# Side-chain swaps in a nanobody against Staphylococcus intermedius thermonuclease

The target was thermonuclease from Staphylococcus intermedius: PFKKSSTDVRGESYLVKRVIDGDTIIIDKDGQDERVRLIGVDTPETVKPNTPVQPYGKAASNFTKKHLTNQRVRLEYDREPKDKYGRTLAYVWLGDEMFNVKLAKEGLARAKFYPPNDKYRILIEQAQKEAQKKQLNIWER

Starting nanobody (both chains numbered sequentially as shown): QLQLVESGGGLVQAGGSMRLSCAASRNIELFTMGWHRQAPGKQRELVAKIGRFSINYADSVKGRFTISRDNTKNTVYLQMNSLKVEDTAVYYCAAKAIFADGIYWGQGTQVTVSS

The two are predicted to dock like this:
């Protein structure tokens, strides 16, 4: 019943090469660029053609850049590891902290889930609720 | 609201082994769990902690102690081998939620290592 320490802490990490927007990053996986979309969160639009940048989109993008660029992250997959566009869908861990939750807790992303990928729905929705109570960023009055 | 109850402490001879347990009142999957100890006249110190992806040990216990967790039983363990007299202390279970401030503490269990 006891896991050895090495098996409990193991998990391959990947370098984050660049940030596309608040909820989308590029990692180096075995020498290849891989596009990763964070499950359960939706940051305001910044890169949609012919559309003005939405409020707090730049803030969300800058936050993700500040925290993840050139850092090593670990990926946790849900039931569907890729979307129809070929992007990897994952919960992104920086150390023992889930970045998906951090975005929601800072008020920089809305909780948004697409079945069947809802493993951490309650956690991320709670983080959003806390940000709403504190009127952070997206939720300011 | 998380309650932690330690058990397994007692008297053991130097060179011996002992396992401590920490039962949590609810699911601990998203907590960083740890063991701290406080010897008489000393400050409380981290012994070991176990997060989602990492395990850390104090230098003084590395190679002798192993922290582990069983999330199905909401329990954290500290296997202590090759015990030394200087390991004598009250051992406390600690828990910190990944996304929250604050640390939950147990009441402690006494470990006494005799020569």
């Amino acid at each position: 019943p006891f896991k050895k320490s090495s098996t409990d802490v193991r998990g391959e990490s990947y370098l984050v090469k660049r940030v596309i927007d608040g909820d989308t990053i590029i990692i180096d996986k075995d020498g290849q660029d891989e596009r990763v979309r964070l499950i359960g969160v939706d940051t305001p639009e910044t890169v949609k053609p012919n559309t003005p940048v939405q409020p707090y989109g730049k803030a969300a993008s800058n936050f993700t850049k500040k925290h993840l660029t050139n850092q090593r992250v670990r990926l946790e997959y849900d039931r569907e590891p890729k979307d129809k566009y070929g992007r990897t869908l994952a919960y992104v861990w920086l150390g023992d902290e889930m970045f998906n939750v951090k975005l929601a807790k800072e008020g920089l992303a809305r909780a948004k889930f697409y079945p069947p990928n809802d493993k951490y729905r309650i956690l991320i929705e709670q983080a959003q609720k806390e940000a709403q109570k504190k009127q952070l960023n997206i939720w300011e009055r | 609201q998380l309650q932690l109850v330690e058990s397994g402490g007692g008297l053991v001879q130097a060179g011996g082994s002992m396992r401590l347990s920490c039962a949590a009142s609810r699911n601990i999957e998203l907590f960083t769990m740890g063991w701290h100890r406080q010897a008489p006249g000393k400050q409380r110190e981290l012994v070991a902690k176990i997060g989602r992806f990492s395990i850390n040990y104090a230098d003084s216990v590395k190679g002798r102690f192993t922290i582990s967790r069983d999330n199905t039983k909401n329990t954290v363990y500290l296997q202590m081998n090759s015990l030394k007299v200087e390991d004598t202390a009250v051992y406390y279970c600690a828990a910190k939620a990944i996304f929250a401030d604050g640390i939950y503490w147990g009441q402690g269990t006494q470990v006494t290592v005799s020569s």

None of these binders was made or assayed, so all structures and outcomes are predictions.

1. The swap F53M, in CDR2 of the binder, ranked far lower than the starting design, which remained the running best. F53 had rested against the target's strand residues R74 and W93 and made a backbone hydrogen bond to target D96. With methionine, the binder could not be placed reliably on the target. A flat aromatic ring suits arginine and tryptophan neighbours, and a flexible chain was probably a poor substitute despite being hydrophobic.

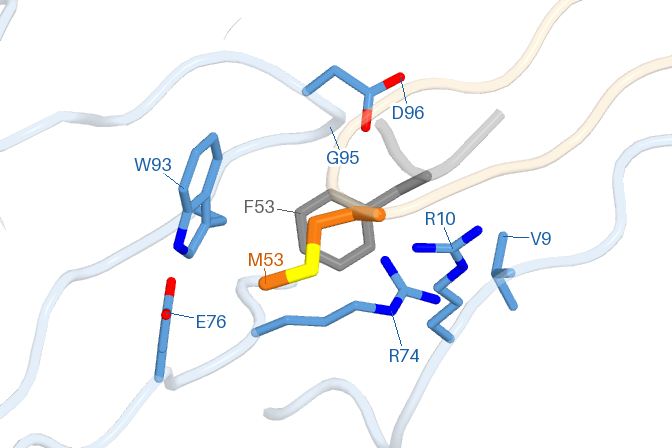
F53M is shown with the old side chain in gray, the new one in orange and target residues, including R74, W93 and D96, in blue. In every panel, a dashed line is a polar contact in that particular model; some don't hold up in repeat predictions, and the text doesn't count them.

2. R52P, also in CDR2, ranked lower than the running best and was dropped. R52 had formed a salt bridge with target E76, a hydrogen bond to Y120 and a backbone hydrogen bond to D96, while lying against W93 and near the like charge of K119. Proline touched target W93 and D96 and made a backbone hydrogen bond to R10, but lost the arginine's polar contacts. Binder E29 now paired with target K119 and Y120, though it also approached the negative E76. Losing the positive partner for E76 was a plausible cost.

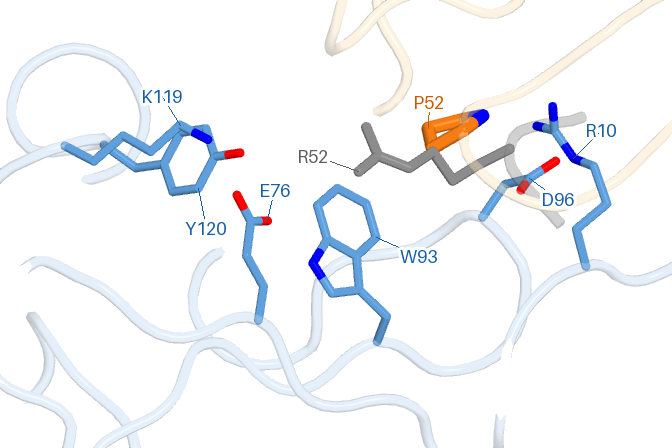
R52P is shown among target residues R10, E76, W93, D96, K119 and Y120.

3. The CDR2 variant F53Q ranked far lower, leaving the starting design in place. No dependable complex emerged to show what replaced the ring's contacts with target R74 and W93. Polar glutamine had now failed like nonpolar methionine, which suggested that the site depended on the shape of the ring.

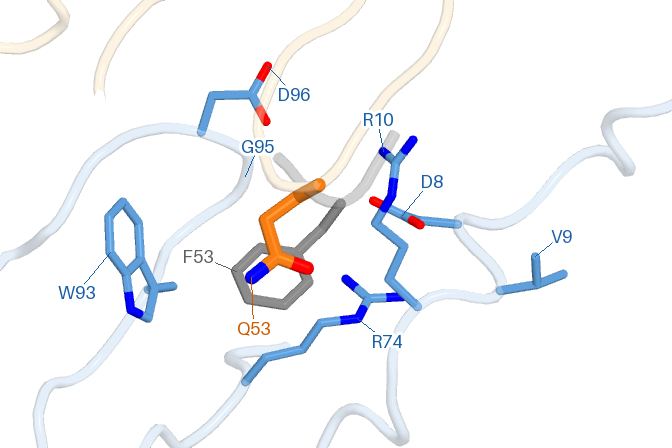
F53Q is shown near target residues including R10, R74, W93 and D96.

4. Combining G51S and R52V in CDR2 with F99A in CDR3 gave a variant that ranked far lower, and all three swaps were discarded. G51 had only grazed target D96, R52 had supplied the salt bridge to target E76, and F99 had lain against the target's helical residues V101 and L123. The new binding arrangement was too uncertain to interpret. Valine cannot form a salt bridge and alanine offers little packing surface, but the decline could not be assigned to any one swap.

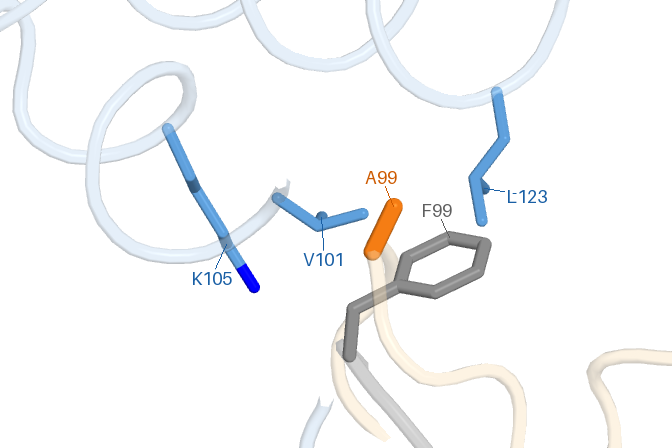
F99A is shown with target residues V101, K105 and L123.

5. With I98R in CDR3, the design ranked lower and the running best was unchanged. Isoleucine had packed against target W93, whereas arginine lay along target E97, formed a salt bridge with it and made a backbone hydrogen bond to K105. Binder L30 took up contact with W93, binder R52 lost its hydrogen bond to target Y120, and binder E29 came near both K119 and E76 of the target. The new charge pairs apparently did not make up for removing a compact hydrophobic group from beside the tryptophan.

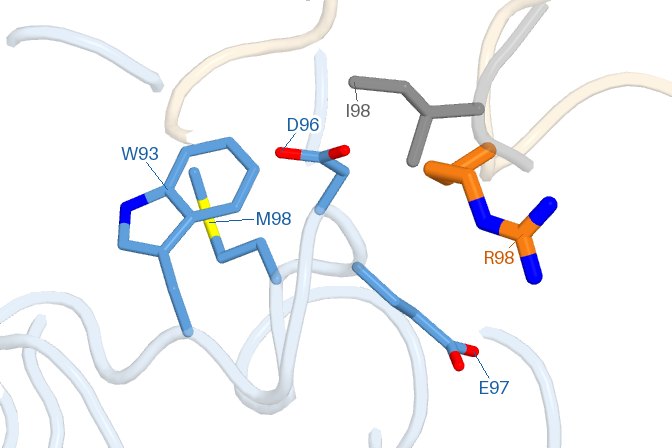
I98R is shown beside target residues W93, D96, E97 and M98.

6. A variant carrying E29Y in CDR1, R52K in CDR2 and F99G in CDR3 ranked higher and became the running best. E29 had lacked a stable partner, while Y29 leaned on target Y120 and hydrogen-bonded to it. K52 preserved the salt bridge to target E76 and the contacts with W93 and D96, but in this model neither bonded to Y120 nor sat close to K119. G99 gave up the ring's packing against target V101 and L123, kept the backbone hydrogen bond to K105 and added one to E97. Binder Y57 also gained a backbone pairing with target S6. Because the swaps arrived together, their contributions could not be separated.

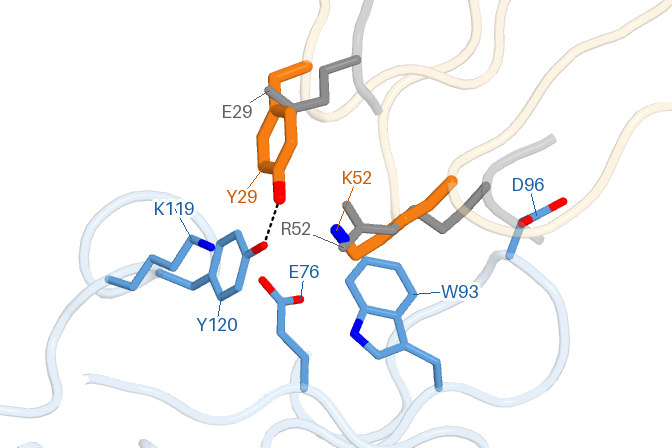
R52K and E29Y are shown with target residues E76, W93, D96, K119 and Y120.

7. T32N, in CDR1, ranked slightly higher and was carried forward. Threonine had scarcely reached target D96. Asparagine hydrogen-bonded to the backbone of D96 and to the neighbouring E97, its amide presumably extending just far enough to engage this acidic loop. Binder Y29 lost its hydrogen bond to target Y120, which may have limited the gain.

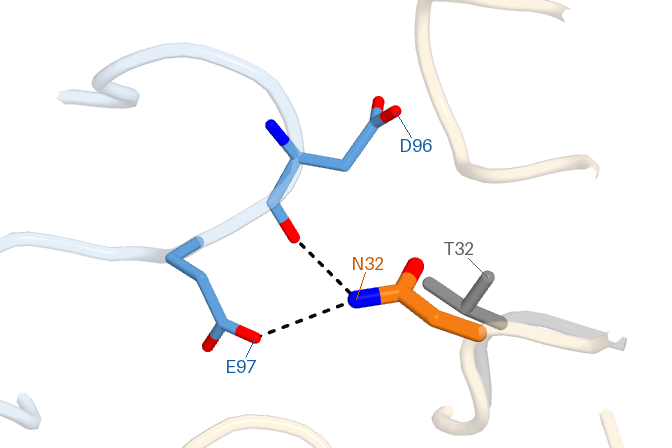
T32N is shown next to target residues D96 and E97.

8. At the same position, N32K ranked lower than the running best, so asparagine stayed. Lysine lay against target D96 and formed a salt bridge with E97, replacing the amide's hydrogen bonds. Elsewhere, binder Y29 regained its bond to target Y120, and binder K62 bonded to target S5. Although a positive charge looked well matched to an acidic loop, a short side chain bonding to the loop's backbone appeared to suit it better.

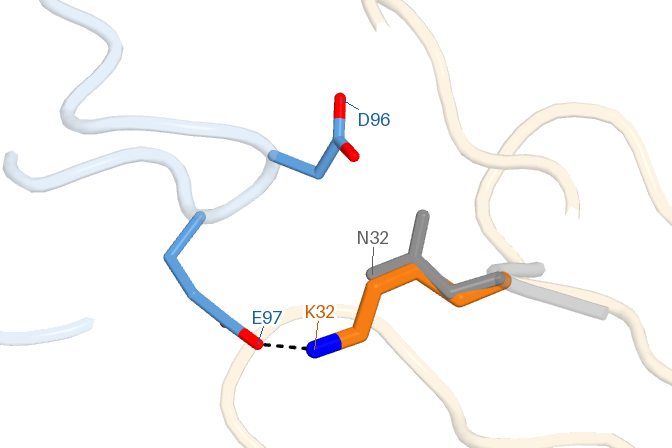
N32K is shown next to target residues D96 and E97.

9. The CDR2 swap N56T ranked slightly higher and joined the running best. Both side chains hydrogen-bonded to T7, in a strand near the target's N terminus, although threonine lacked asparagine's packing against it in this model. Binder framework residue D59 gained packing and a backbone pairing with target K4. Threonine favors an extended backbone, so it may have steadied the binder strand that ran alongside the target's.

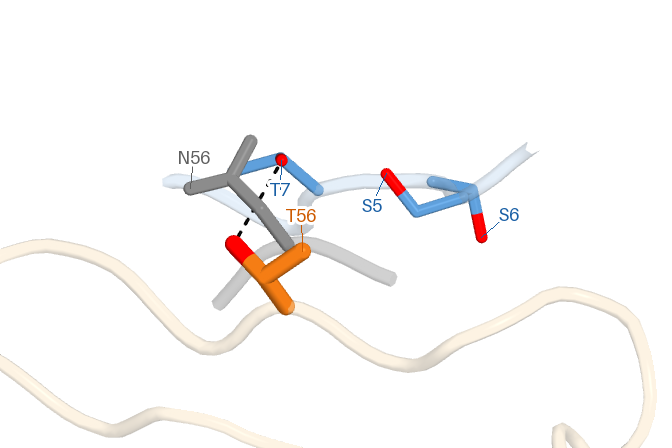
N56T is shown alongside target residues S5, S6 and T7.

10. A100G, in CDR3, produced a variant that ranked higher and became the running best. Alanine and glycine both made only glancing contact with target K105, so the local contacts did not explain the result. Further away, binder Y29 settled against target K119 and Y120 and hydrogen-bonded to the K119 backbone. Glycine may have let CDR3 adopt a conformation that seated the binder better.

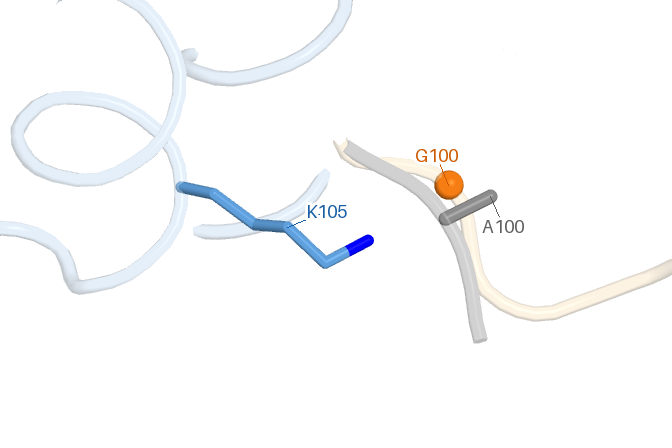
A100G is shown with target residue K105.

11. K52W, in CDR2, ranked far lower and was not kept. Lysine had packed against target E76 and W93, with a salt bridge to E76 and a backbone hydrogen bond to D96, despite now lying near the like charge of K119. The tryptophan variant had no trustworthy placement on the target. Loss of the positive charge was a likely cause, as with proline, and the bulky ring may also have crowded the site.

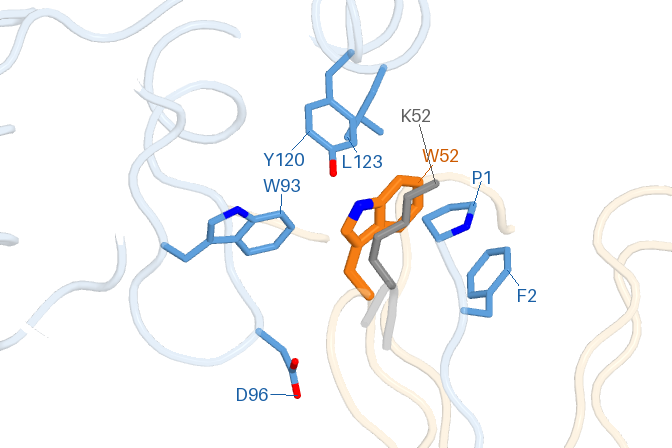
K52W is shown with the old binder laid onto the new pose, near target residues including W93, D96, Y120 and L123.

12. Restoring three starting residues, through Y29E and N32T in CDR1 and G99F in CDR3, ranked far lower, and the running best stood. E29 exchanged tyrosine's contacts for a salt bridge with target K119, at the price of approaching the negative E76. T32 lost the hydrogen bonds to target D96 and E97. F99 spread across target W93, E97, M98, V101 and L123 but lost the backbone bond to E97. Meanwhile, binder L30, K52 and S54 lost packing against target L123, E76 and V9, respectively. The large ring may have gained its contacts by displacing its neighbours, although its effect was not isolated.

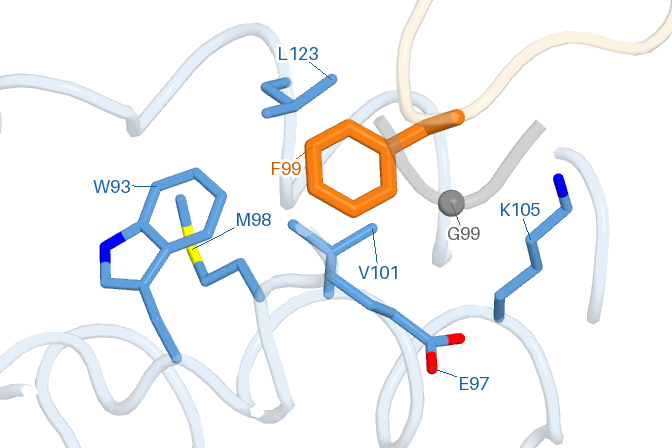
G99F is shown among target residues W93, E97, M98, V101, K105 and L123.

13. The CDR3 swap I98L ranked lower, and isoleucine was retained. Both isomers touched target W93 and L123, so the partners alone offered no explanation. Binder G100 gained a backbone hydrogen bond to target E97, and binder D101 pressed against target K105 but neared the like-charged E130. Binder Y29 lost its hold on target K119, and binder T56 its packing against target T7. Together with the arginine result, this suggested a preference for isoleucine's particular branched shape.

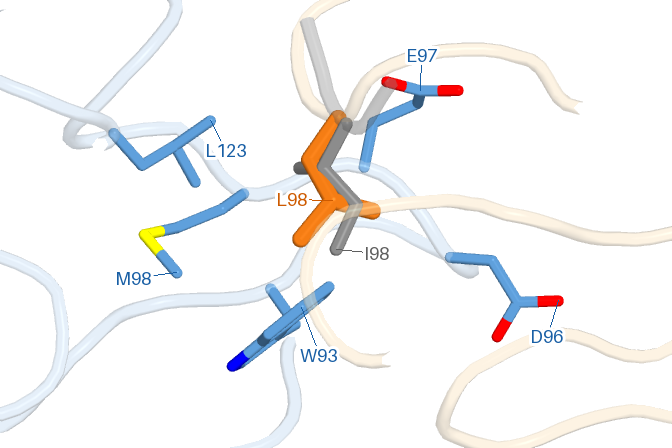
I98L is shown with target residues W93, D96, E97, M98 and L123.

14. On its own, the CDR1 swap Y29E ranked about level with the running best, which kept its tyrosine. Glutamate found no lasting partner, and the contacts with target K119 and Y120 disappeared. Binder K52 lost packing against target E76 but moved clear of K119, and binder D101 lost its salt bridge to target K105. New backbone hydrogen bonds, from binder L46 to target K3 and from K52 to target R10, may have compensated. The tyrosine thus seemed dispensable, and the large drop in variant 12 more likely arose from G99F, N32T or the combination of swaps.

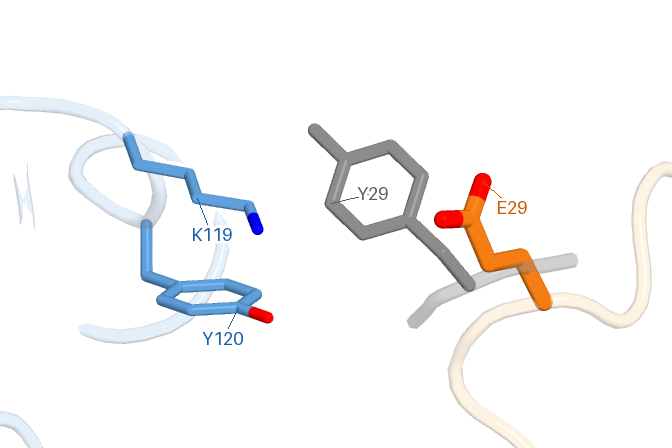
Y29E is shown beside target residues K119 and Y120.

The best design overall was variant 10, which carried E29Y, T32N, R52K, N56T, F99G and A100G. It ranked far higher than the starting design, and its interface was predicted with confidence.

Final nanobody: QLQLVESGGGLVQAGGSMRLSCAASRNIYLFNMGWHRQAPGKQRELVAKIGKFSITYADSVKGRFTISRDNTKNTVYLQMNSLKVEDTAVYYCAAKAIGGDGIYWGQGTQVTVSS

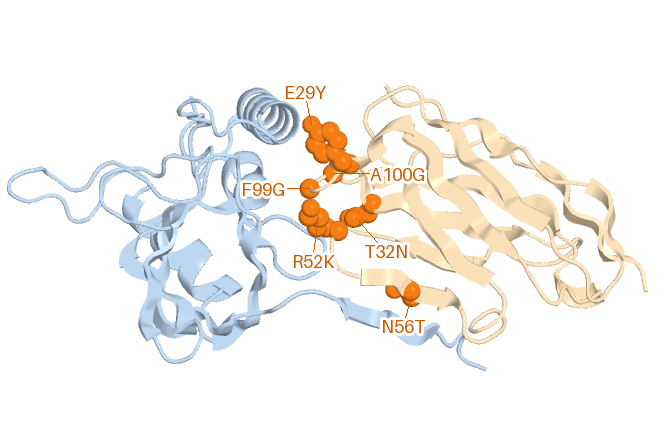
The whole final complex is shown with the target in pale blue, the binder in pale orange and the side chains that differ from the start as orange spheres.

The predictions favored a binder centred on target W93 and the adjacent acidic loop at D96 and E97, with CDR2 carrying much of the interface. Binder position 53 called for an aromatic ring against target R74 and W93, and position 52 for a slender, positive side chain that could reach target E76. Small polar residues, binder S54 and N32, hydrogen-bonded to the acidic loop. The backbones of binder F53, I55, Y57 and D59 paired with those of target R10, D8, S6 and K4, and threonine was slightly preferred at position 56 within that stretch.

In CDR3, the predictions favored isoleucine at 98, against target W93 and L123, and glycine at 100. Glycine at 99 also belonged to the best designs, though it was never tested alone. Binder L30 supplied hydrophobic packing against target Y120, I122 and L123, while position 29 accepted either tyrosine or glutamate. The changes to avoid were flexible replacements for the ring at 53, proline or tryptophan at 52, leucine or arginine at 98, and lysine at 32. Neither single swap that added a salt bridge to target E97 improved predicted binding, so this loop seemed better served by well-placed hydrogen bonds than by extra positive charge.